Student: How does a binder cope with a largely helical site where acidic, basic and greasy side chains sit close together? The target is DNA polymerase III subunit psi from Bacteroidota, and the binder is a nanobody.

Target: METALFESIFSEQLYTVNTAPTIVITQPWEKIEIEERTLLSKILSALRLSLETVSIKYQPSLDLSHWAQKPKHLIYFGEPVKGLPQYEVVEANGVSIVISESLKDLLPNDATRKKLWLALKKQFSV

Starting nanobody: DVQLQASGGGSVQAGGSLRLSCVASQNLDTSYLMGWYRQVPGSQRERVALIQNGRTYYAGSVEGRFTISRDNAKNSIYLQMNNLKPEDSAVYYCRAIGLFTYWGQGTQVTVSS

The two are predicted to dock like this:
Amino acid sequence: METALFESIFSEQLYTVNTAPTIVITQPWEKIEIEERTLLSKILSALRLSLETVSIKYQPSLDLSHWAQKPKHLIYFGEPVKGLPQYEVVEANGVSIVISESLKDLLPNDATRKKLWLALKKQFSV
Amino acid sequence: DVQLQASGGGSVQAGGSLRLSCVASQNLDTSYLMGWYRQVPGSQRERVALIQNGRTYYAGSVEGRFTISRDNAKNSIYLQMNNLKPEDSAVYYCRAIGLFTYWGQGTQVTVSS
Repeated sequence: METALFESIFSEQLYTVNTAPTIVITQPWEKIEIEERTLLSKILSALRLSLETVSIKYQPSLDLSHWAQKPKHLIYFGEPVKGLPQYEVVEANGVSIVISESLKDLLPNDATRKKLWLALKKQFSV
Repeated sequence: DVQLQASGGGSVQAGGSLRLSCVASQNLDTSYLMGWYRQVPGSQRERVALIQNGRTYYAGSVEGRFTISRDNAKNSIYLQMNNLKPEDSAVYYCRAIGLFTYWGQGTQVTVSS
């Protein structure tokens, strides 16, 4: 029956939509040191998030072109992205993006962590 | 702003013991990663012992000899160092990691053979 199929398709789409904030890291999680994991955990906690409530994706670069579902908020930790500023909120295709250095490079650098935090406050309206 | 005050360093013969203390100027919850690092001249600071959420982590070279503990009521962590060896000689630094990283000033530990 067309009505039941239509409702099933919409119900499936509604239940499978993932709106969780997404964290992109450019090293496998297994290679992220405890100090770096703690930094990420504290950043997320300050945004009223946790490692359990976000999507963590490992990719060598920032490329969303093949994602089936794009998040509202994305935080990227890695090498600079050509044409995009670091530590600023960038809007692209309905995705709010903040680009940061890797967690390894952030850990010893209070100045860049402060810049990151200011950008994240704007991104998440906190 | 968090300030960390480290103390308890000194000189001791090999096989001896020392207890380091680190007091934070504010109450830091257990989710902060706190601990001790050490540095000999010409080297990078190396991890010695860490504590977070009641879990402890030790460098292989000190496991079984050193014990880290935390007293939340006193905003303090401690490092009990037993069976000290000359290679344990270093400046010991306490550290707290949260949204920002905080370091204490160093305290010298010298172990004579």

Tutor: It has to cover the hydrophobic surface without burying charges that lack partners. The structures and binding effects here are a model's predictions, presumably sensible, but not measurements. Numbering is sequential along each chain, with no antibody scheme, and each mutant is compared with the parent, the best design so far.

Student: What happens with L50P, Y57R and L99I?

Tutor: That mutant is expected to be a far weaker binder. In CDR2, Arg57 loses the tyrosine's contact with target Ile34, and Pro50 may distort the backbone. In CDR3, Ile99 keeps target Ile43 but trades Trp117 for Lys42. Their effects can't be separated here.

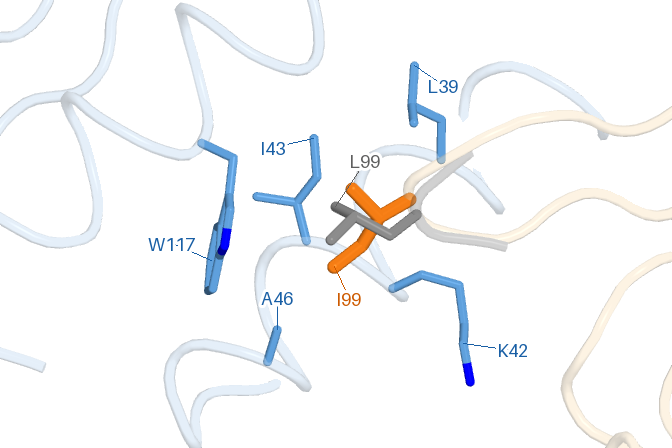
L99I beside target Lys42, Ile43 and Trp117, with the old side chain gray, the new one orange and target residues blue. Each close-up shows one of several predicted models, with close polar atoms joined by dashes; the text follows the consensus of the predictions, so the two can differ.

Student: And D29E, in CDR1?

Tutor: Predicted binding is about the same, so the parent stays. Either acid forms a salt bridge to target Lys42. Elsewhere, binder Phe100 slips off target Arg113 at no evident cost.

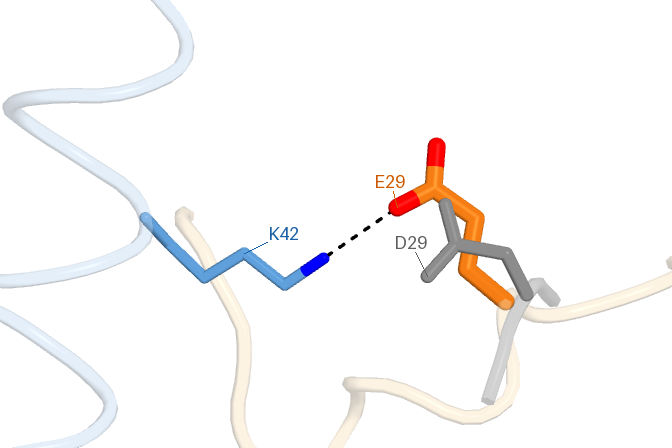
D29E beside target Lys42.

Student: What about Y57T, G98A and L99I?

Tutor: Expect a much weaker binder. In the parent, Tyr57 covers target Ile34, Gly98 grazes Leu39 and Lys42, and Leu99 rests against Ile43 and Trp117. The mutant has no reliable placement, so there are no new contacts to reveal the cause.

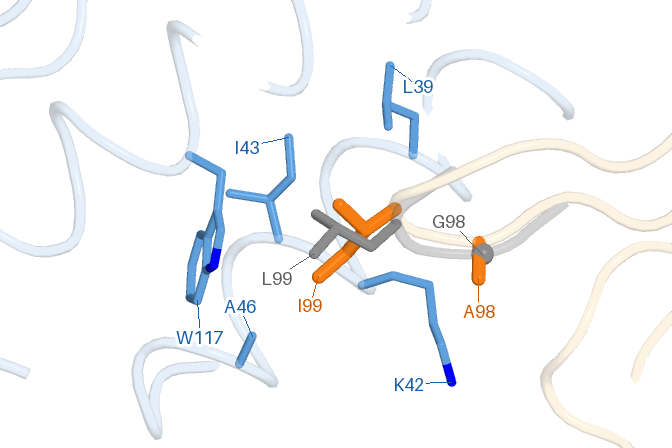
L99I and G98A near target Leu39, Lys42, Ile43 and Trp117.

Student: Suppose L99I comes with Y57W and R95N?

Tutor: Binding is expected to be similar, and none is kept. Binder positions 57 and 95 lose their hold on target Ile34 and their light touch on Glu35 and Leu107, respectively. Ile99 retains the backbone hydrogen bond to target Arg113, and binder Thr101 gains a hydrogen bond to that arginine, perhaps compensating.

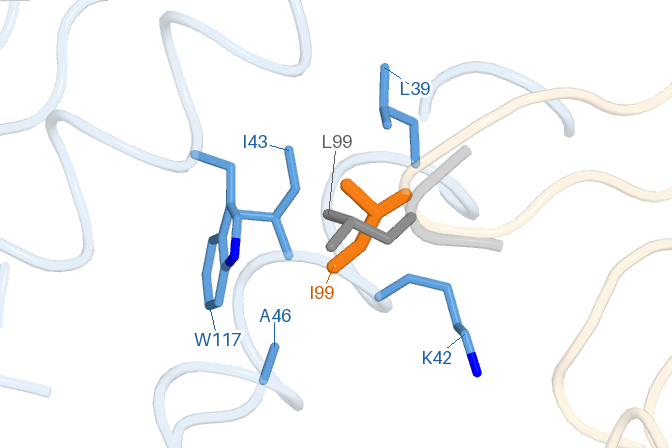
L99I among target Leu39, Lys42, Ile43 and Trp117.

Student: What does S31T do?

Tutor: It leaves predicted binding essentially unchanged. Serine and threonine both offer a hydroxyl, and either hydrogen-bonds from CDR1 to target Lys42. Serine stays.

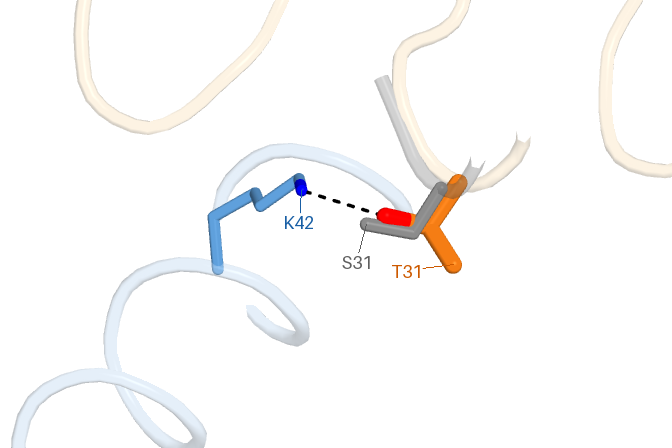
S31T next to target Lys42.

Student: And G98V alone?

Tutor: A far weaker binder is expected, with no convincing docked arrangement. Gly98 lies right by target Leu39 and Lys42, so a side chain may not fit, or CDR3 may need a backbone shape that only glycine adopts easily. Either would also fit the mutant containing G98A.

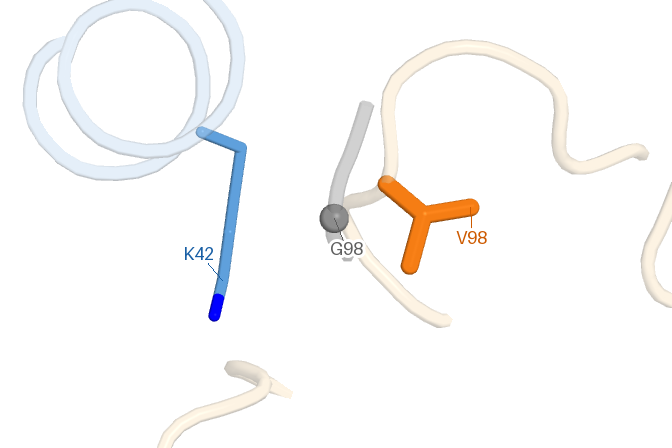
G98V beside target Lys42.

Student: How does F100W fare?

Tutor: It is expected to be a stronger binder and becomes the parent. Like phenylalanine, this CDR3 tryptophan lies against target Arg113 and Lys114, and its broader ring plausibly covers their long side chains better. Neighboring binder Leu99 also gains contact with target Lys42.

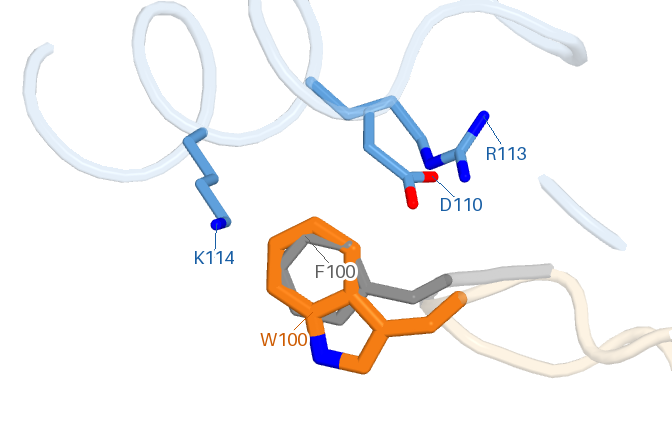
F100W with target Asp110, Arg113 and Lys114.

Student: What of S31D, N53G and L99Q?

Tutor: Predicted binding is much weaker, and the complex can't be placed with confidence. The parent's Ser31 hydrogen-bonds to target Lys42, and its Leu99 sits against Lys42 and Ile43. Binder Asn53 has no lasting contact, though glycine could loosen CDR2. Any of these substitutions might contribute.

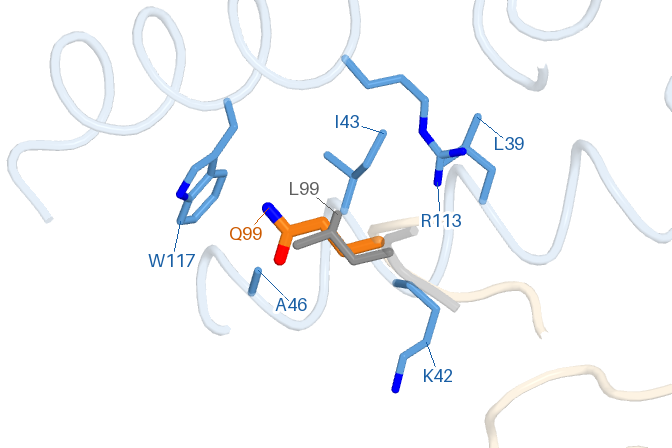
L99Q near target Lys42, Ile43 and Arg113.

Student: And S31D by itself?

Tutor: That is expected to be a weaker binder. Asp31 turns the hydrogen bond with target Lys42 into a salt bridge, but binder Asp29 loses its own bridge and Leu99 no longer leans on that lysine. In this parent, the new pairing seems to cost more than it brings.

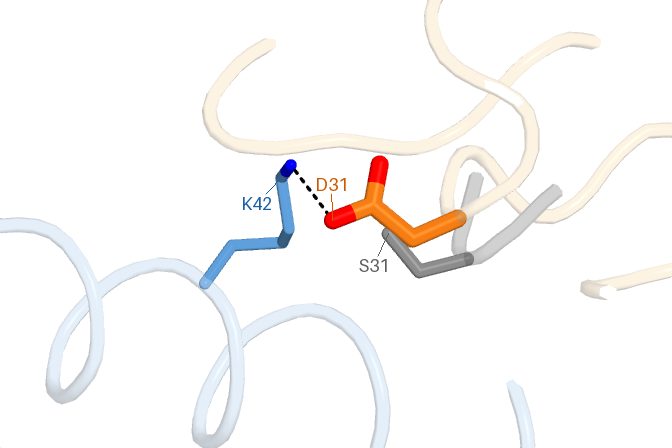
S31D beside target Lys42.

Student: What about Y32D, I97V and T101D?

Tutor: Together they give a stronger predicted binder, and all are carried forward. In CDR1, Asp32 replaces the ring's contact with target Lys42 with a salt bridge, while Asp29 loses its bridge. In CDR3, the smaller Val97 keeps target Glu35 and Thr38 but releases Leu107, against which Asp101 now settles. Binder Arg95 also pairs with target Glu35. Better charge matching may explain the gain, but no substitution earns the credit alone.

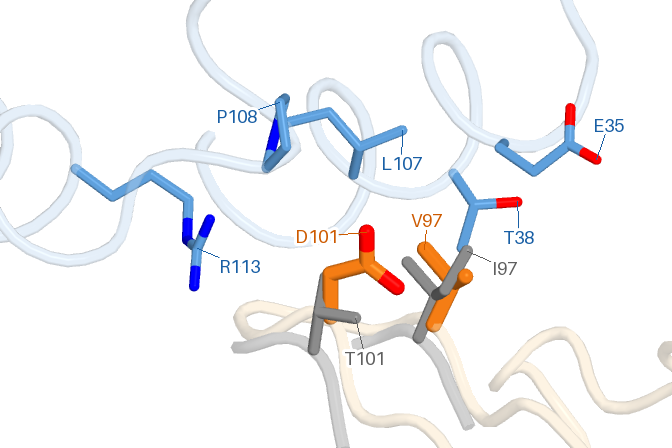
I97V and T101D with target Glu35, Thr38 and Leu107.

Student: How about L33Y, V97S and W100Y?

Tutor: This mutant is expected to bind far more weakly and has no dependable pose. The parent's Leu33 covers target Ile34, Glu35 and Thr38, with Val97 alongside. Tyrosine might crowd that patch and serine leave it bare, while binder position 100 offers a smaller ring to target Arg113 and Lys114.

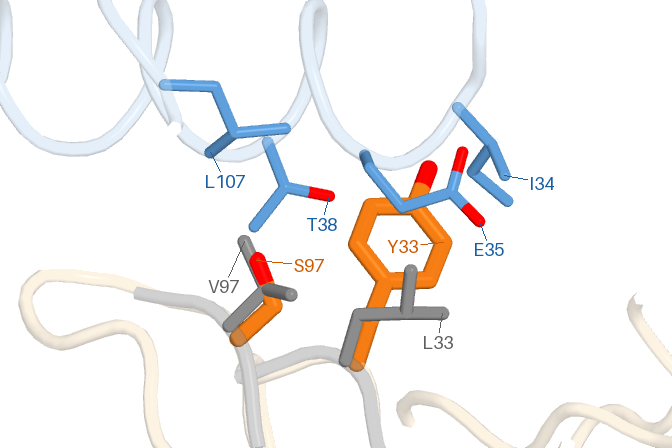
L33Y and V97S, laid onto the parent's pose, near target Ile34, Glu35 and Thr38.

Student: And D29S?

Tutor: No real change in binding is predicted, so Asp29 remains. In this parent it only brushes target Lys42, as does serine, so there is no salt bridge to lose.

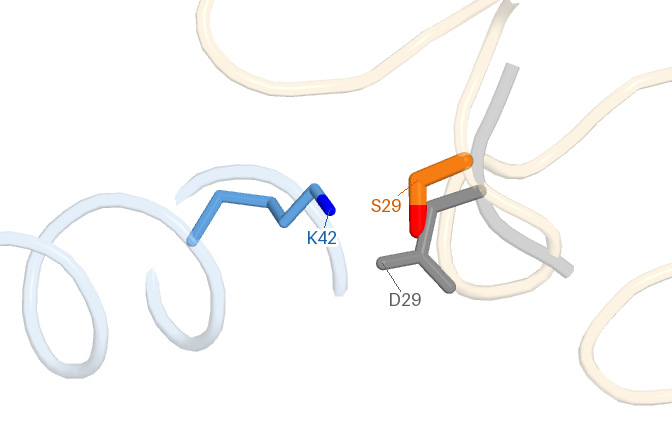
D29S near target Lys42.

Student: What comes of S31A, G98L and L99N?

Tutor: A much weaker binder is expected, with its placement uncertain. Alanine removes the hydroxyl facing target Lys42, and asparagine puts a short polar group where leucine meets Lys42 and Ile43. Given G98V, losing the glycine could suffice, though it isn't isolated here.

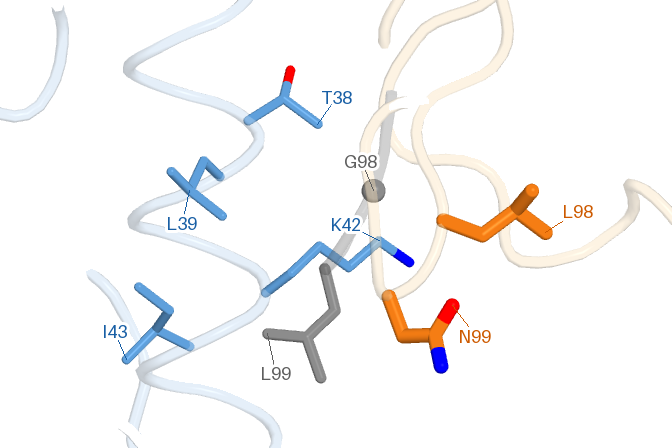
L99N and G98L, laid onto the parent's pose, by target Thr38, Leu39, Lys42 and Ile43.

Student: What about S31D, L99Q and W100F?

Tutor: The combination is expected to be a stronger binder and is the new parent. Asp31 forms a salt bridge with target Lys42, and binder Asp29 regains its own. Gln99 still touches target Ile43 but gives up Lys42 and the backbone hydrogen bond to Arg113, while Phe100 only skims target Leu107 and Arg113. The acidic cluster may outweigh those losses. Yet S31D alone weakens predicted binding in the earlier parent with Tyr32, so its effect apparently depends on its surroundings.

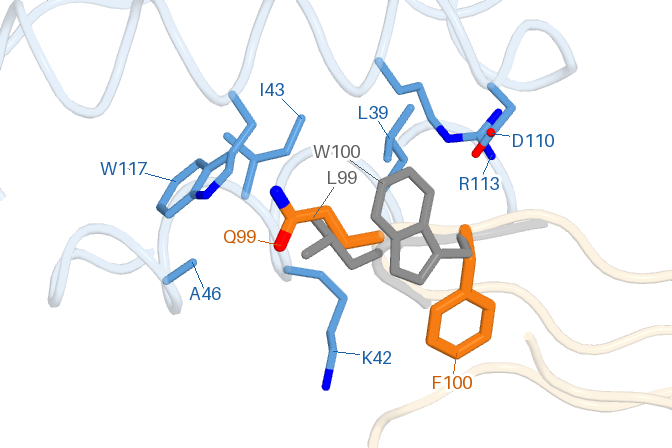
L99Q and W100F near target Lys42, Ile43, Arg113 and Trp117.

Student: And Q99F?

Tutor: It is expected to bind about equally well, so glutamine stays. The ring extends contact from target Ile43 to Leu39 and Trp117. The contacts don't explain why this brings no gain.

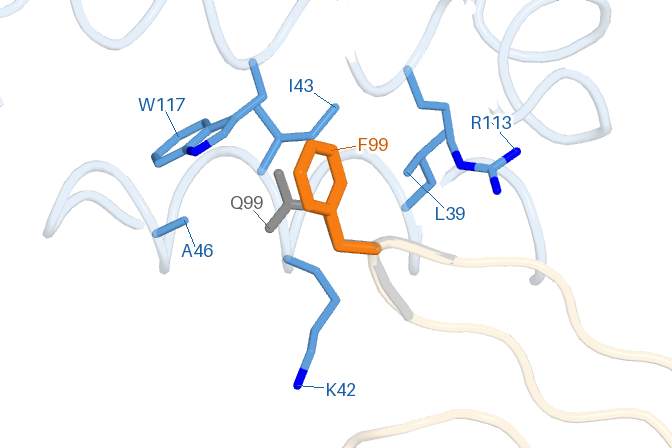
Q99F among target Leu39, Ile43 and Trp117.

Student: What do D29K, Y57N and G98Y do?

Tutor: They make a far weaker predicted binder, without a trustworthy pose. Lys29 replaces an acid paired with target Lys42 with a like charge, Asn57 removes the ring covering target Ile34, and Tyr98 puts bulk in the glycine's place. Each is a plausible cause.

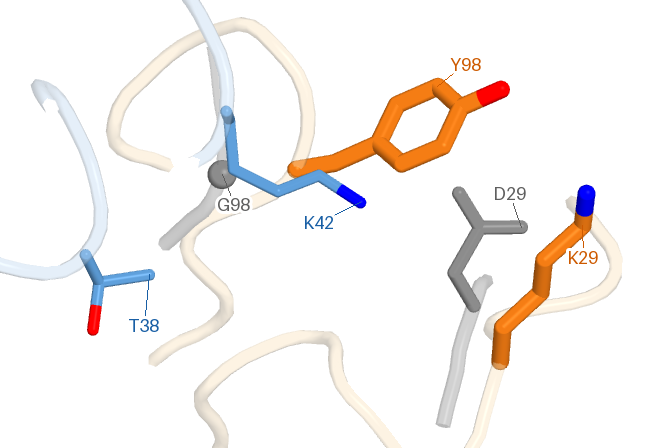
G98Y and D29K with target Thr38 and Lys42.

Student: Which design comes out best overall?

Tutor: The one carrying S31D, Y32D, I97V, L99Q and T101D, with position 100 back to phenylalanine. It is expected to be a far stronger binder than the start, and its interface is predicted with confidence.

Final nanobody: DVQLQASGGGSVQAGGSLRLSCVASQNLDTDDLMGWYRQVPGSQRERVALIQNGRTYYAGSVEGRFTISRDNAKNSIYLQMNNLKPEDSAVYYCRAVGQFDYWGQGTQVTVSS

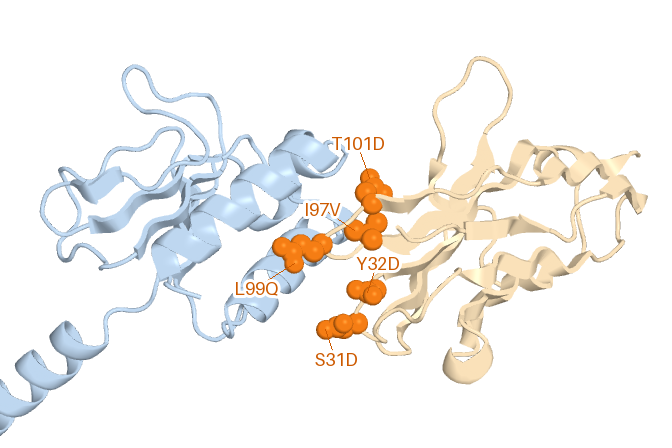
The final complex, with the target pale blue, the binder pale orange and side chains that differ from the start as orange spheres.

Student: So what does this target want from a binder?

Tutor: The predictions favor matched charges around a compact hydrophobic center. Binder Asp29, Asp31 and Asp32 surround target Lys42, although adding an acid there doesn't help in every background. Binder Arg47 pairs with target Glu33 and Glu35, and Arg95 with Glu35. Binder Tyr37 and Gln52 supply hydrogen bonds to target Glu35 and Thr38, respectively.

For packing, the favored design uses aliphatic Leu33 and Val97 and aromatic Tyr57 over the target's Ile34 to Thr38 stretch, with binder Asp101 against target Leu107. Binder position 99, by target Ile43, accepts glutamine or phenylalanine. At binder position 100, tryptophan helps as a lone substitution, but the best design does without it.

Above all, the predictions argue against replacing binder Gly98, since every mutant that does so loses its reliable pose. Proline at binder position 50, lysine at 29, and bulk at 33 with a polar residue at 97 are also suspect, though that evidence comes only from combined substitutions.